# Fitting a minibinder to a Streptomyces primase/polymerase domain

This site poses a problem of mixed chemistry. Strands carry hydrophobic side chains alongside backbone groups that can take hydrogen bonds, while several arginines add positive charge. A binder has to cover the greasy parts while accommodating the polar ones. The target is the N-terminal domain of a Streptomyces bifunctional DNA primase/polymerase, and the binder is a helical, 72-residue miniprotein.

Target sequence: MRAYFLLYAPYGPDMATPENTPRRWAPFLDPDGSTLDRLRHAGPGSTSLVPVGSAWDTVGGRWEALVITPLERGLAALDALDLPLDGGHPVIADHARSELIVLVPEGTAARAVDGGPQAVRALTAGTWLVVPHGPTGGYVAEWLSRPTPGGARYVDPVRLCEAVLAAEARREEHARAC

Starting binder: TEEEELLVIELIRIKQQGNDPGSVEKIAKELKKKIKKQTPSQLEKGLDKIMEMAAENEKPLPISEVIKMLKE

Folding the sequences together gives this model.
Amino acid sequence: MRAYFLLYAPYGPDMATPENTPRRWAPFLDPDGSTLDRLRHAGPGSTSLVPVGSAWDTVGGRWEALVITPLERGLAALDALDLPLDGGHPVIADHARSELIVLVPEGTAARAVDGGPQAVRALTAGTWLVVPHGPTGGYVAEWLSRPTPGGARYVDPVRLCEAVLAAEARREEHARAC
Amino acid sequence: TEEEELLVIELIRIKQQGNDPGSVEKIAKELKKKIKKQTPSQLEKGLDKIMEMAAENEKPLPISEVIKMLKE
């Protein structure tokens, strides 16, 4: 019955890999050359200054933000949450400083980072954010995902911080293997 | 003007993350080389006023417009 077992029972040690994590956001870490050219040459009108906590028409109301450094960790966190690219979640990349900016509901940013990951900082009222101007923006502020016309569908800031912590733990484990 | 945009954005972000007087002064001096009508101190104070106005107005202010206002 050995041959029957080989046909109907998969052999081998469990070679489970971490590849069950989606890779929707990770490709934004390394845009292709034509994309980089477009972002770098978008010009001085490609960005705007906007007060945090303002009534910003693009997001459909008042907002706050989480800033995740480095960009790779923020992208990995979004992949771990399995968020769709077209879900209306407001997500901005700053390629020049290697940061991910995720917009969150007003009043939620500071609480979400309290006692949480050091890679994440909150932006609340009393400061400003450099944001994309127009449909895409530029190299220092690019929309990776835009709010829907009906307004933002915010990422849960607590779940995002948990995902960042998990991504940090995986990076530290890998670094020890070197 | 791209250089001016990057310098203005860098200055805004350093001020957002907390005060580092040495870094702020360095960037303001580089910006002065592009906007020669004003001293570095005047550029820094001018930017502070523009950012205060933007906060009160609650509308996105294009960085190109910030640069124009600094050049007046």

Every structure and outcome here is computed, with nothing measured in the lab. Each round mutates the binder and is compared with the current lead, the best design up to that point.

## Round 1: position 12

With lysine in place of Ile12, predicted affinity is lower. The isoleucine rests against target Leu49, whereas the mutant yields no reliable pose, so its contacts are unknown. Putting a charge against a hydrophobic side chain is a plausible cost. The starting design remains the current lead.

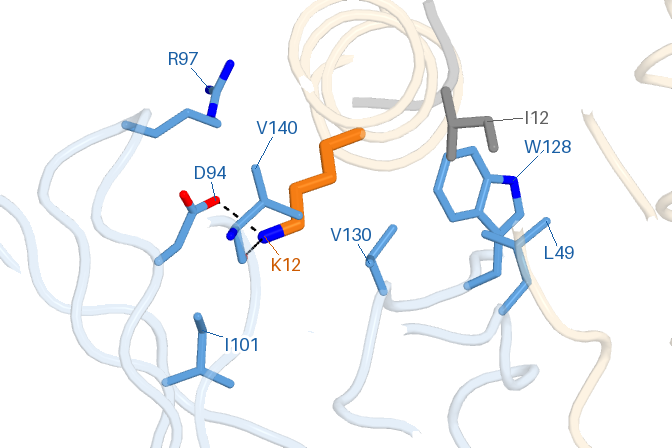
Lysine in place of Ile12 near target Leu49, Trp128 and Val130, with the old side chain gray, the new one orange and target residues blue. Only one of the repeated predictions is pictured each time, with dashes for its possible hydrogen bonds; the discussion ignores those that don't recur across predictions.

## Round 2: positions 16 and 28

Serine in place of Gln16, together with leucine in place of Ala28, is predicted to strengthen binding greatly. Ser16 keeps the glutamine's hydrogen bond to the backbone of target Trp128 and also packs against that residue, perhaps because a shorter side chain allows a closer approach. Position 28 has no consistent target contact before or after, but could act through the binder's fold. Neither mutation can take sole credit, and both enter the current lead.

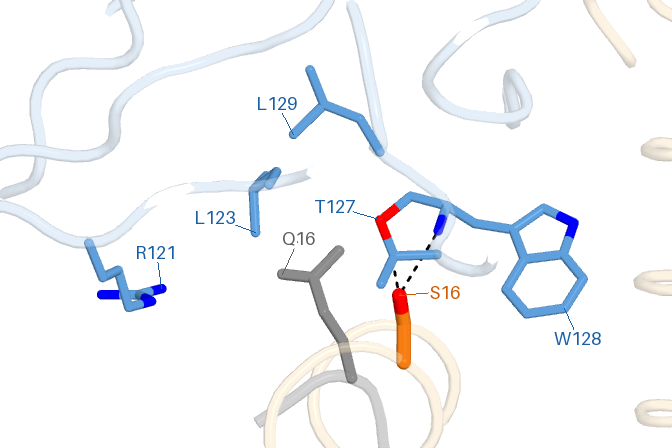
Serine in place of Gln16, with target Leu123, Thr127 and Trp128.

## Round 3: position 55

Arginine in place of Ala55 leaves predicted affinity about the same. It retains alanine's contacts with target Pro51 and Trp128, and reaches target Gly126, hydrogen-bonding to its backbone. The cost of immobilizing a flexible side chain may offset that gain. Alanine stays.

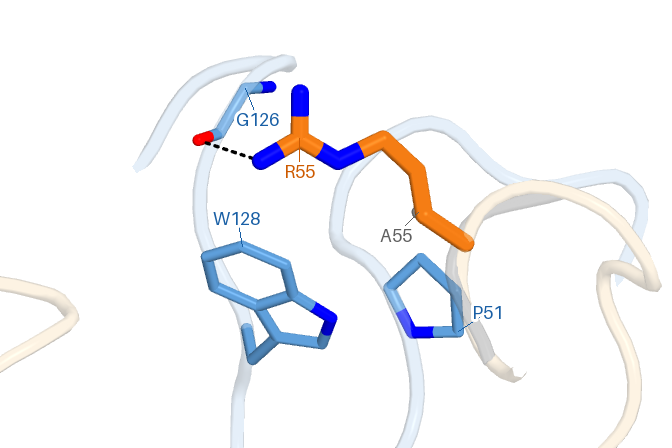
Arginine in place of Ala55, with target Pro51, Gly126 and Trp128.

## Round 4: positions 51 and 55

The modelled interface deteriorates with leucine in place of Met51 and phenylalanine in place of Ala55. Leu51 preserves the packing and backbone hydrogen bond to target Trp128, and adds target Leu49. Phe55 gives up target Pro51 and Trp128 for Gly126. That exchange could be the cost, but so could leucine's branched shape. Both are dropped.

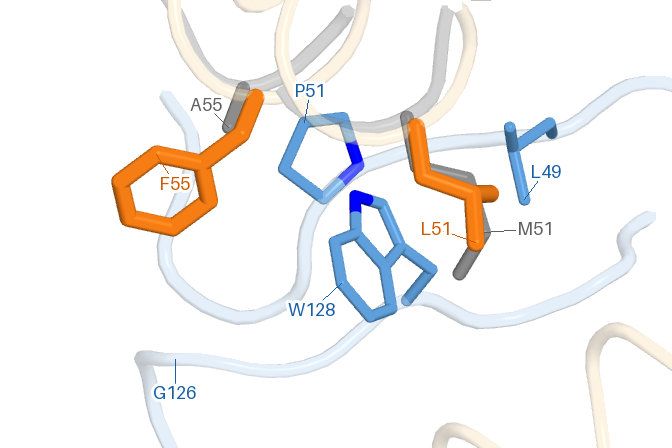
Leucine in place of Met51 and phenylalanine in place of Ala55, with target Leu49, Pro51, Gly126 and Trp128.

## Round 5: position 63

Predicted affinity is far lower with serine in place of Ile63. The backbone pairing with target Thr47 survives, and the hydroxyl adds hydrogen bonding to that residue, but isoleucine's packing on target Thr47 and Ser48 disappears. Hydrogen bonds that water could also supply seem a poor replacement for nonpolar bulk, so Ile63 stays.

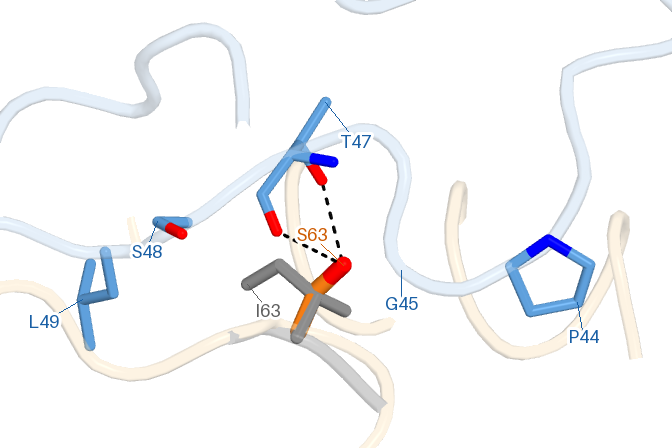
Serine in place of Ile63, with target Thr47, Ser48 and Leu49.

## Round 6: position 64

Valine in place of Ser64 makes little difference to predicted binding. Serine lies against target Pro44 and shares a backbone hydrogen bond with it. Valine loses that bond but touches both Pro44 and Gly45 of the target, apparently an even trade. The current lead is unchanged.

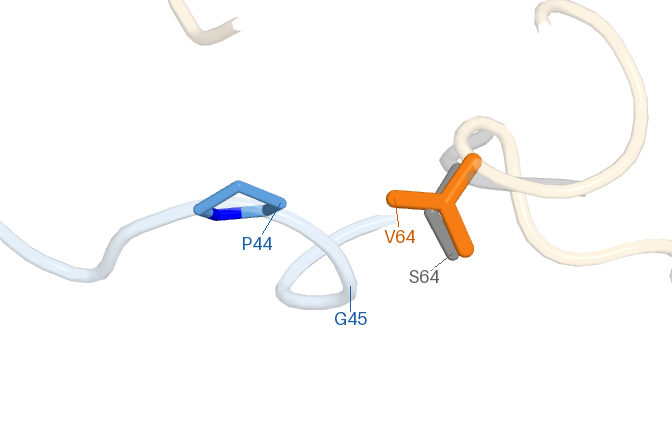
Valine in place of Ser64, with target Pro44 and Gly45.

## Round 7: position 54

Tryptophan in place of Ala54 is predicted to weaken binding severely. Alanine sits on target Leu49, while the tryptophan meets target Trp128 instead. Binder Met51 also loses its backbone hydrogen bond to Trp128, and binder Ala55 leaves target Pro51. The large ring probably displaces this part of the third helix, and it is not kept.

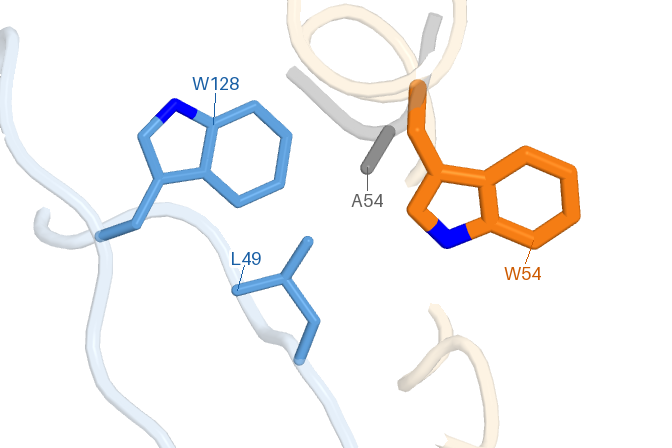
Tryptophan in place of Ala54, with target Leu49 and Trp128.

## Round 8: position 58

With tyrosine in place of Glu58, the modelled interface deteriorates sharply. Both side chains touch target Ser54, but only glutamate forms a salt bridge with target Arg62. As this is the only mutation, the lost charge pair is the likeliest explanation. Glutamate stays.

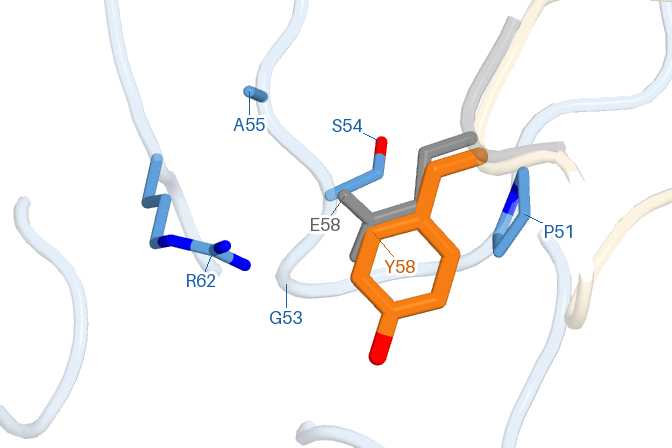
Tyrosine in place of Glu58, with target Ser54 and Arg62.

## Round 9: positions 2 and 9

Proline in place of Glu2 and serine in place of Ile9 leave predicted affinity essentially level. Glu2 grazes target Arg40 and His41, and proline grazes only Arg40. Ser9 keeps isoleucine's contact with target Val130 but loses Val140, while binder Val66 gains target Leu49. The two mutations may each matter little, or they may cancel. Neither is adopted here.

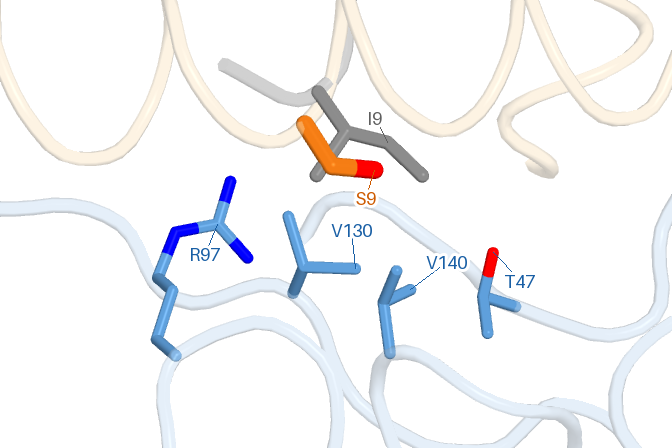
Serine in place of Ile9, with target Arg97, Val130 and Val140.

## Round 10: position 55

Predicted binding hardly moves with tyrosine in place of Ala55. The ring adds target Gly126 to the existing contacts with target Pro51 and Trp128. As with arginine, there seems to be room for a large side chain but little reward for it, so the current lead stands.

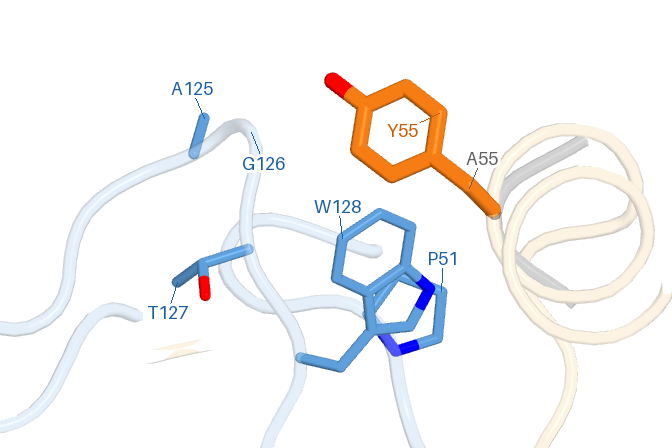
Tyrosine in place of Ala55, with target Pro51, Gly126 and Trp128.

## Round 11: positions 55 and 63

Lysine in place of Ala55, plus leucine in place of Ile63, gives about the same predicted affinity. Lys55 still touches target Pro51 and Trp128. Leu63 preserves the backbone pairing with target Thr47 and the packing on Thr47 and Ser48, and extends to target Leu49. Set beside serine in round 5, this suggests that position 63 needs aliphatic bulk more than one exact shape. Neither mutation is retained.

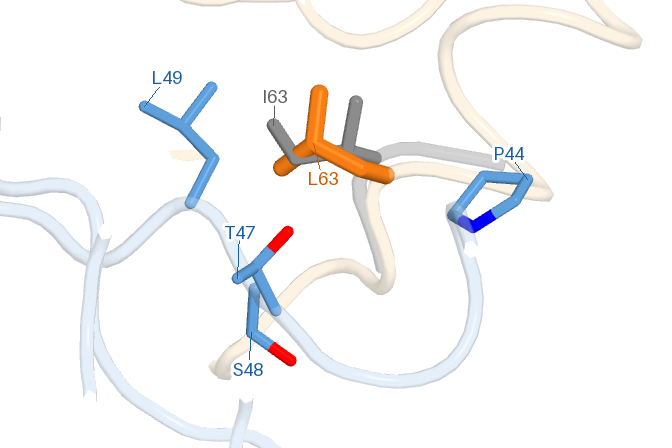
Leucine in place of Ile63, with target Thr47, Ser48 and Leu49.

## Round 12: position 16

The modelled interface is about as good with alanine in place of Ser16. The side-chain hydrogen bond to target Trp128's backbone goes, but packing on Trp128 remains and the binder's backbone bonds to target Thr127. The hydroxyl therefore looks dispensable, and small size may be what suits this position. Serine stays in the current lead.

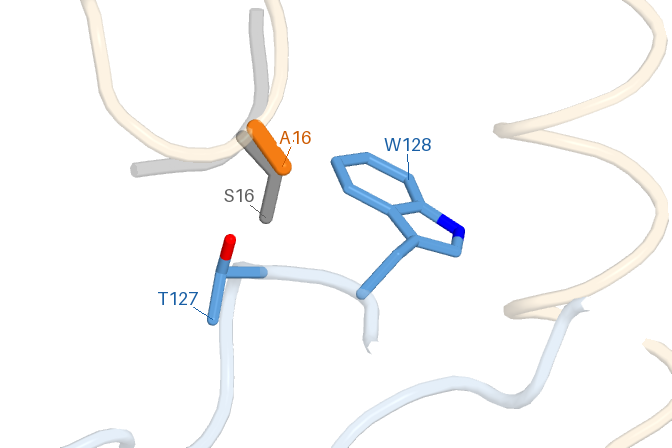
Alanine in place of Ser16, with target Thr127 and Trp128.

## Round 13: position 9

Serine in place of Ile9, this time alone, is predicted to strengthen binding. It trades packing on target Val130 and Val140 for a hydrogen bond to target Arg97. The first helix appears to resettle: binder Glu2 forms a salt bridge with target Arg40, binder Glu5 reaches target Val140, and the backbone of binder Leu6 bonds to Arg97. Binder Arg13 also no longer sits close to that arginine's like charge.

Round 9 differs only by its proline, which presumably masks this benefit. Ser9 joins the current lead.

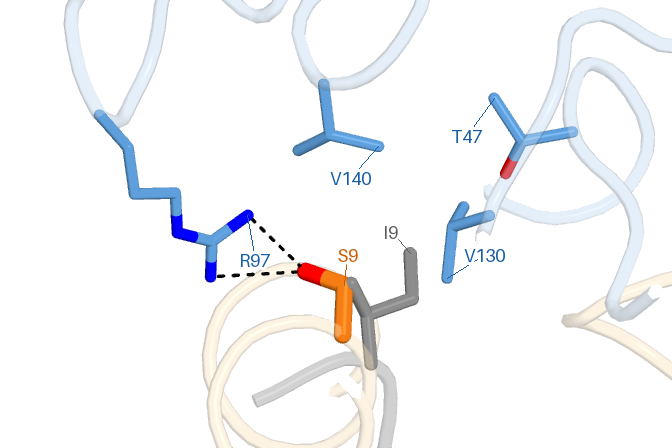
Serine in place of Ile9, with target Thr47, Arg97, Val130 and Val140.

## Round 14: position 51

Tyrosine in place of Met51 brings a much lower predicted affinity. It still packs on target Trp128, but the backbone hydrogen bond to that residue is lost. Binder Ser16, Gln17 and Ala54 also lose their packing on target Trp128, Leu123 and Leu49, respectively. A rigid ring seems to disturb a region that flexible methionine fits, so methionine stays.

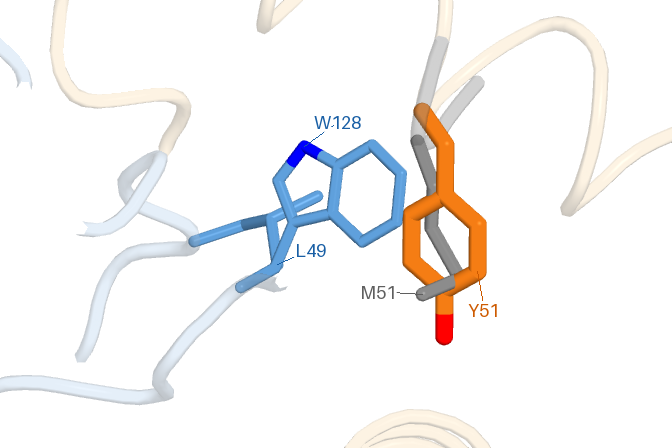
Tyrosine in place of Met51, with target Leu49 and Trp128.

## Round 15: position 64

The modelled interface deteriorates with tryptophan in place of Ser64. Locally little looks amiss, since the contacts with target Pro44 persist and Gly45 is added. However, the binder's first helix loses the links from Glu2, Glu5 and Ser9 to target Arg40, Val140 and Arg97. Valine's tolerance in round 6 suggests that the much larger ring shifts how the binder sits. Serine is retained.

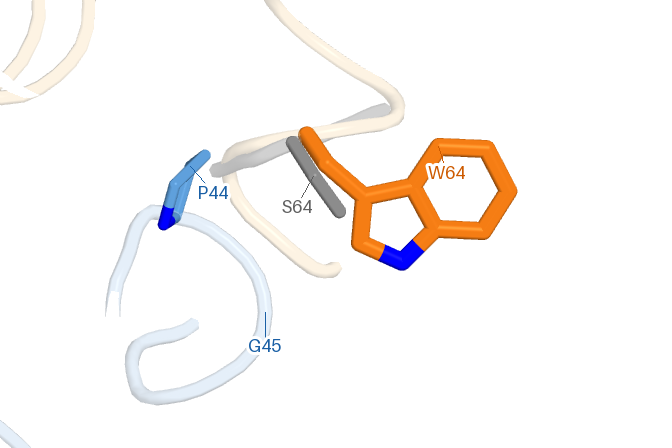
Tryptophan in place of Ser64, with target Pro44 and Gly45.

## Round 16: positions 2 and 59

Predicted affinity is lower with lysine in place of Glu2 and isoleucine in place of Lys59. Lys2 touches target Arg40 and bonds to its backbone, but turns a salt bridge into a meeting of like charges. Ile59 only brushes target Leu49, as the lysine does, along with target Pro51. Repulsion is a reasonable suspect, though the mutations are not separated. Both are discarded.

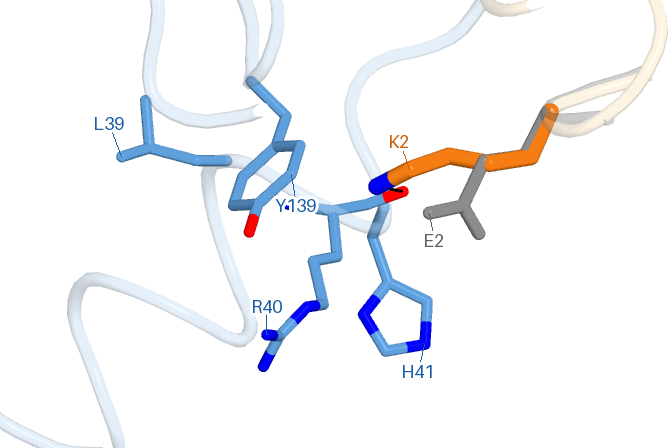
Lysine in place of Glu2, with target Arg40 and His41.

## Round 17: positions 2, 54 and 55

With aspartate in place of Glu2, valine in place of Ala54 and arginine in place of Ala55, the modelled interface improves. Asp2 loses the salt bridge and merely skims target Arg40, His41 and Gly43. Val54 keeps target Leu49 and adds Pro51. Arg55 keeps target Trp128 and adds packing and a hydrogen bond to the backbone of target Gly126.

Valine may fill space that tryptophan overfills, and arginine alone changed little on an earlier lead. Still, none of the mutations is isolated here, and all three pass into the current lead.

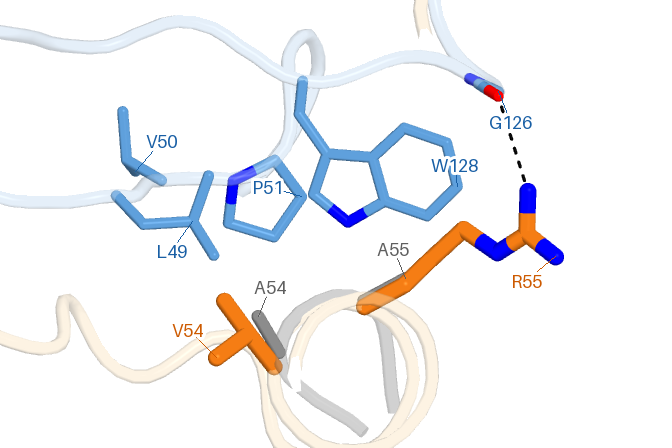
Valine in place of Ala54 and arginine in place of Ala55, with target Leu49, Pro51, Gly126 and Trp128.

## Round 18: positions 2, 57 and 59

Lysine in place of Asp2, glutamate in place of Asn57 and isoleucine in place of Lys59 are together predicted to weaken binding. Position 2 loses its faint contacts, position 57 has no lasting contact either way, and position 59 still just brushes target Leu49. Binder Arg13 switches its salt bridge from target Glu99 to Asp94. These changes do not clearly explain the decline, and the current lead stands.

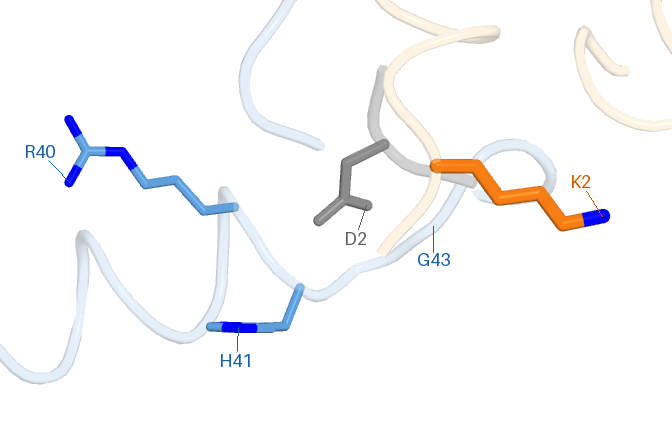
Lysine in place of Asp2, with target Arg40, His41 and Gly43.

## What this target wants from a binder

The best design comes from round 17 and carries Asp2, Ser9, Ser16, Leu28, Val54 and Arg55. Its interface is confidently modelled, and its predicted affinity is far higher than that of the start.

Final binder: TDEEELLVSELIRIKSQGNDPGSVEKILKELKKKIKKQTPSQLEKGLDKIMEMVRENEKPLPISEVIKMLKE

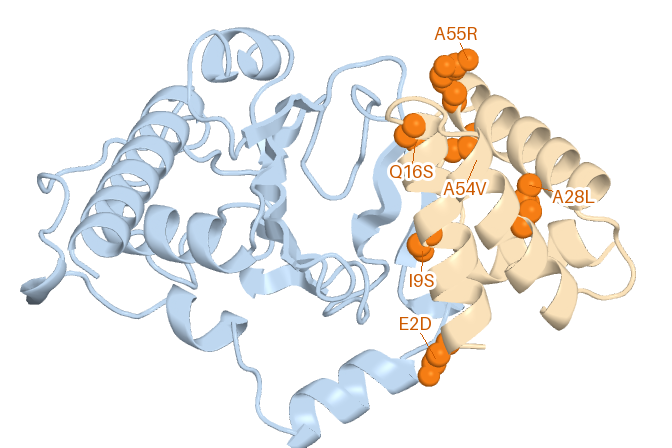
The final complex, with the target pale blue, the binder pale orange and side chains that differ from the start as orange spheres.

The predictions favor moderately sized nonpolar side chains at the heart of the interface: binder Ile12 on target Leu49 and Val130, Met51 on target Trp128, alanine or valine at 54 on target Leu49, and isoleucine or leucine at 63 along target Thr47 and Ser48. Backbone hydrogen bonds accompany this packing, from binder Met51, Leu61, Ile63 and Ser64 to target Trp128, Leu49, Thr47 and Pro44, respectively.

Around that core, they favor glutamate at binder position 58 facing target Arg62, serine or alanine at 16, and serine at 9, although its hydrogen bond to target Arg97 is not evident in the final model. Position 55 accepts varied side chains, and position 64 accepts serine or valine.

The modelled results argue against large aromatics at binder positions 51, 54 and 64, lysine at 12, serine at 63, and losing the charge at 58. Lysine at 2 and isoleucine at 59 are also disfavored, though they are only ever tried together.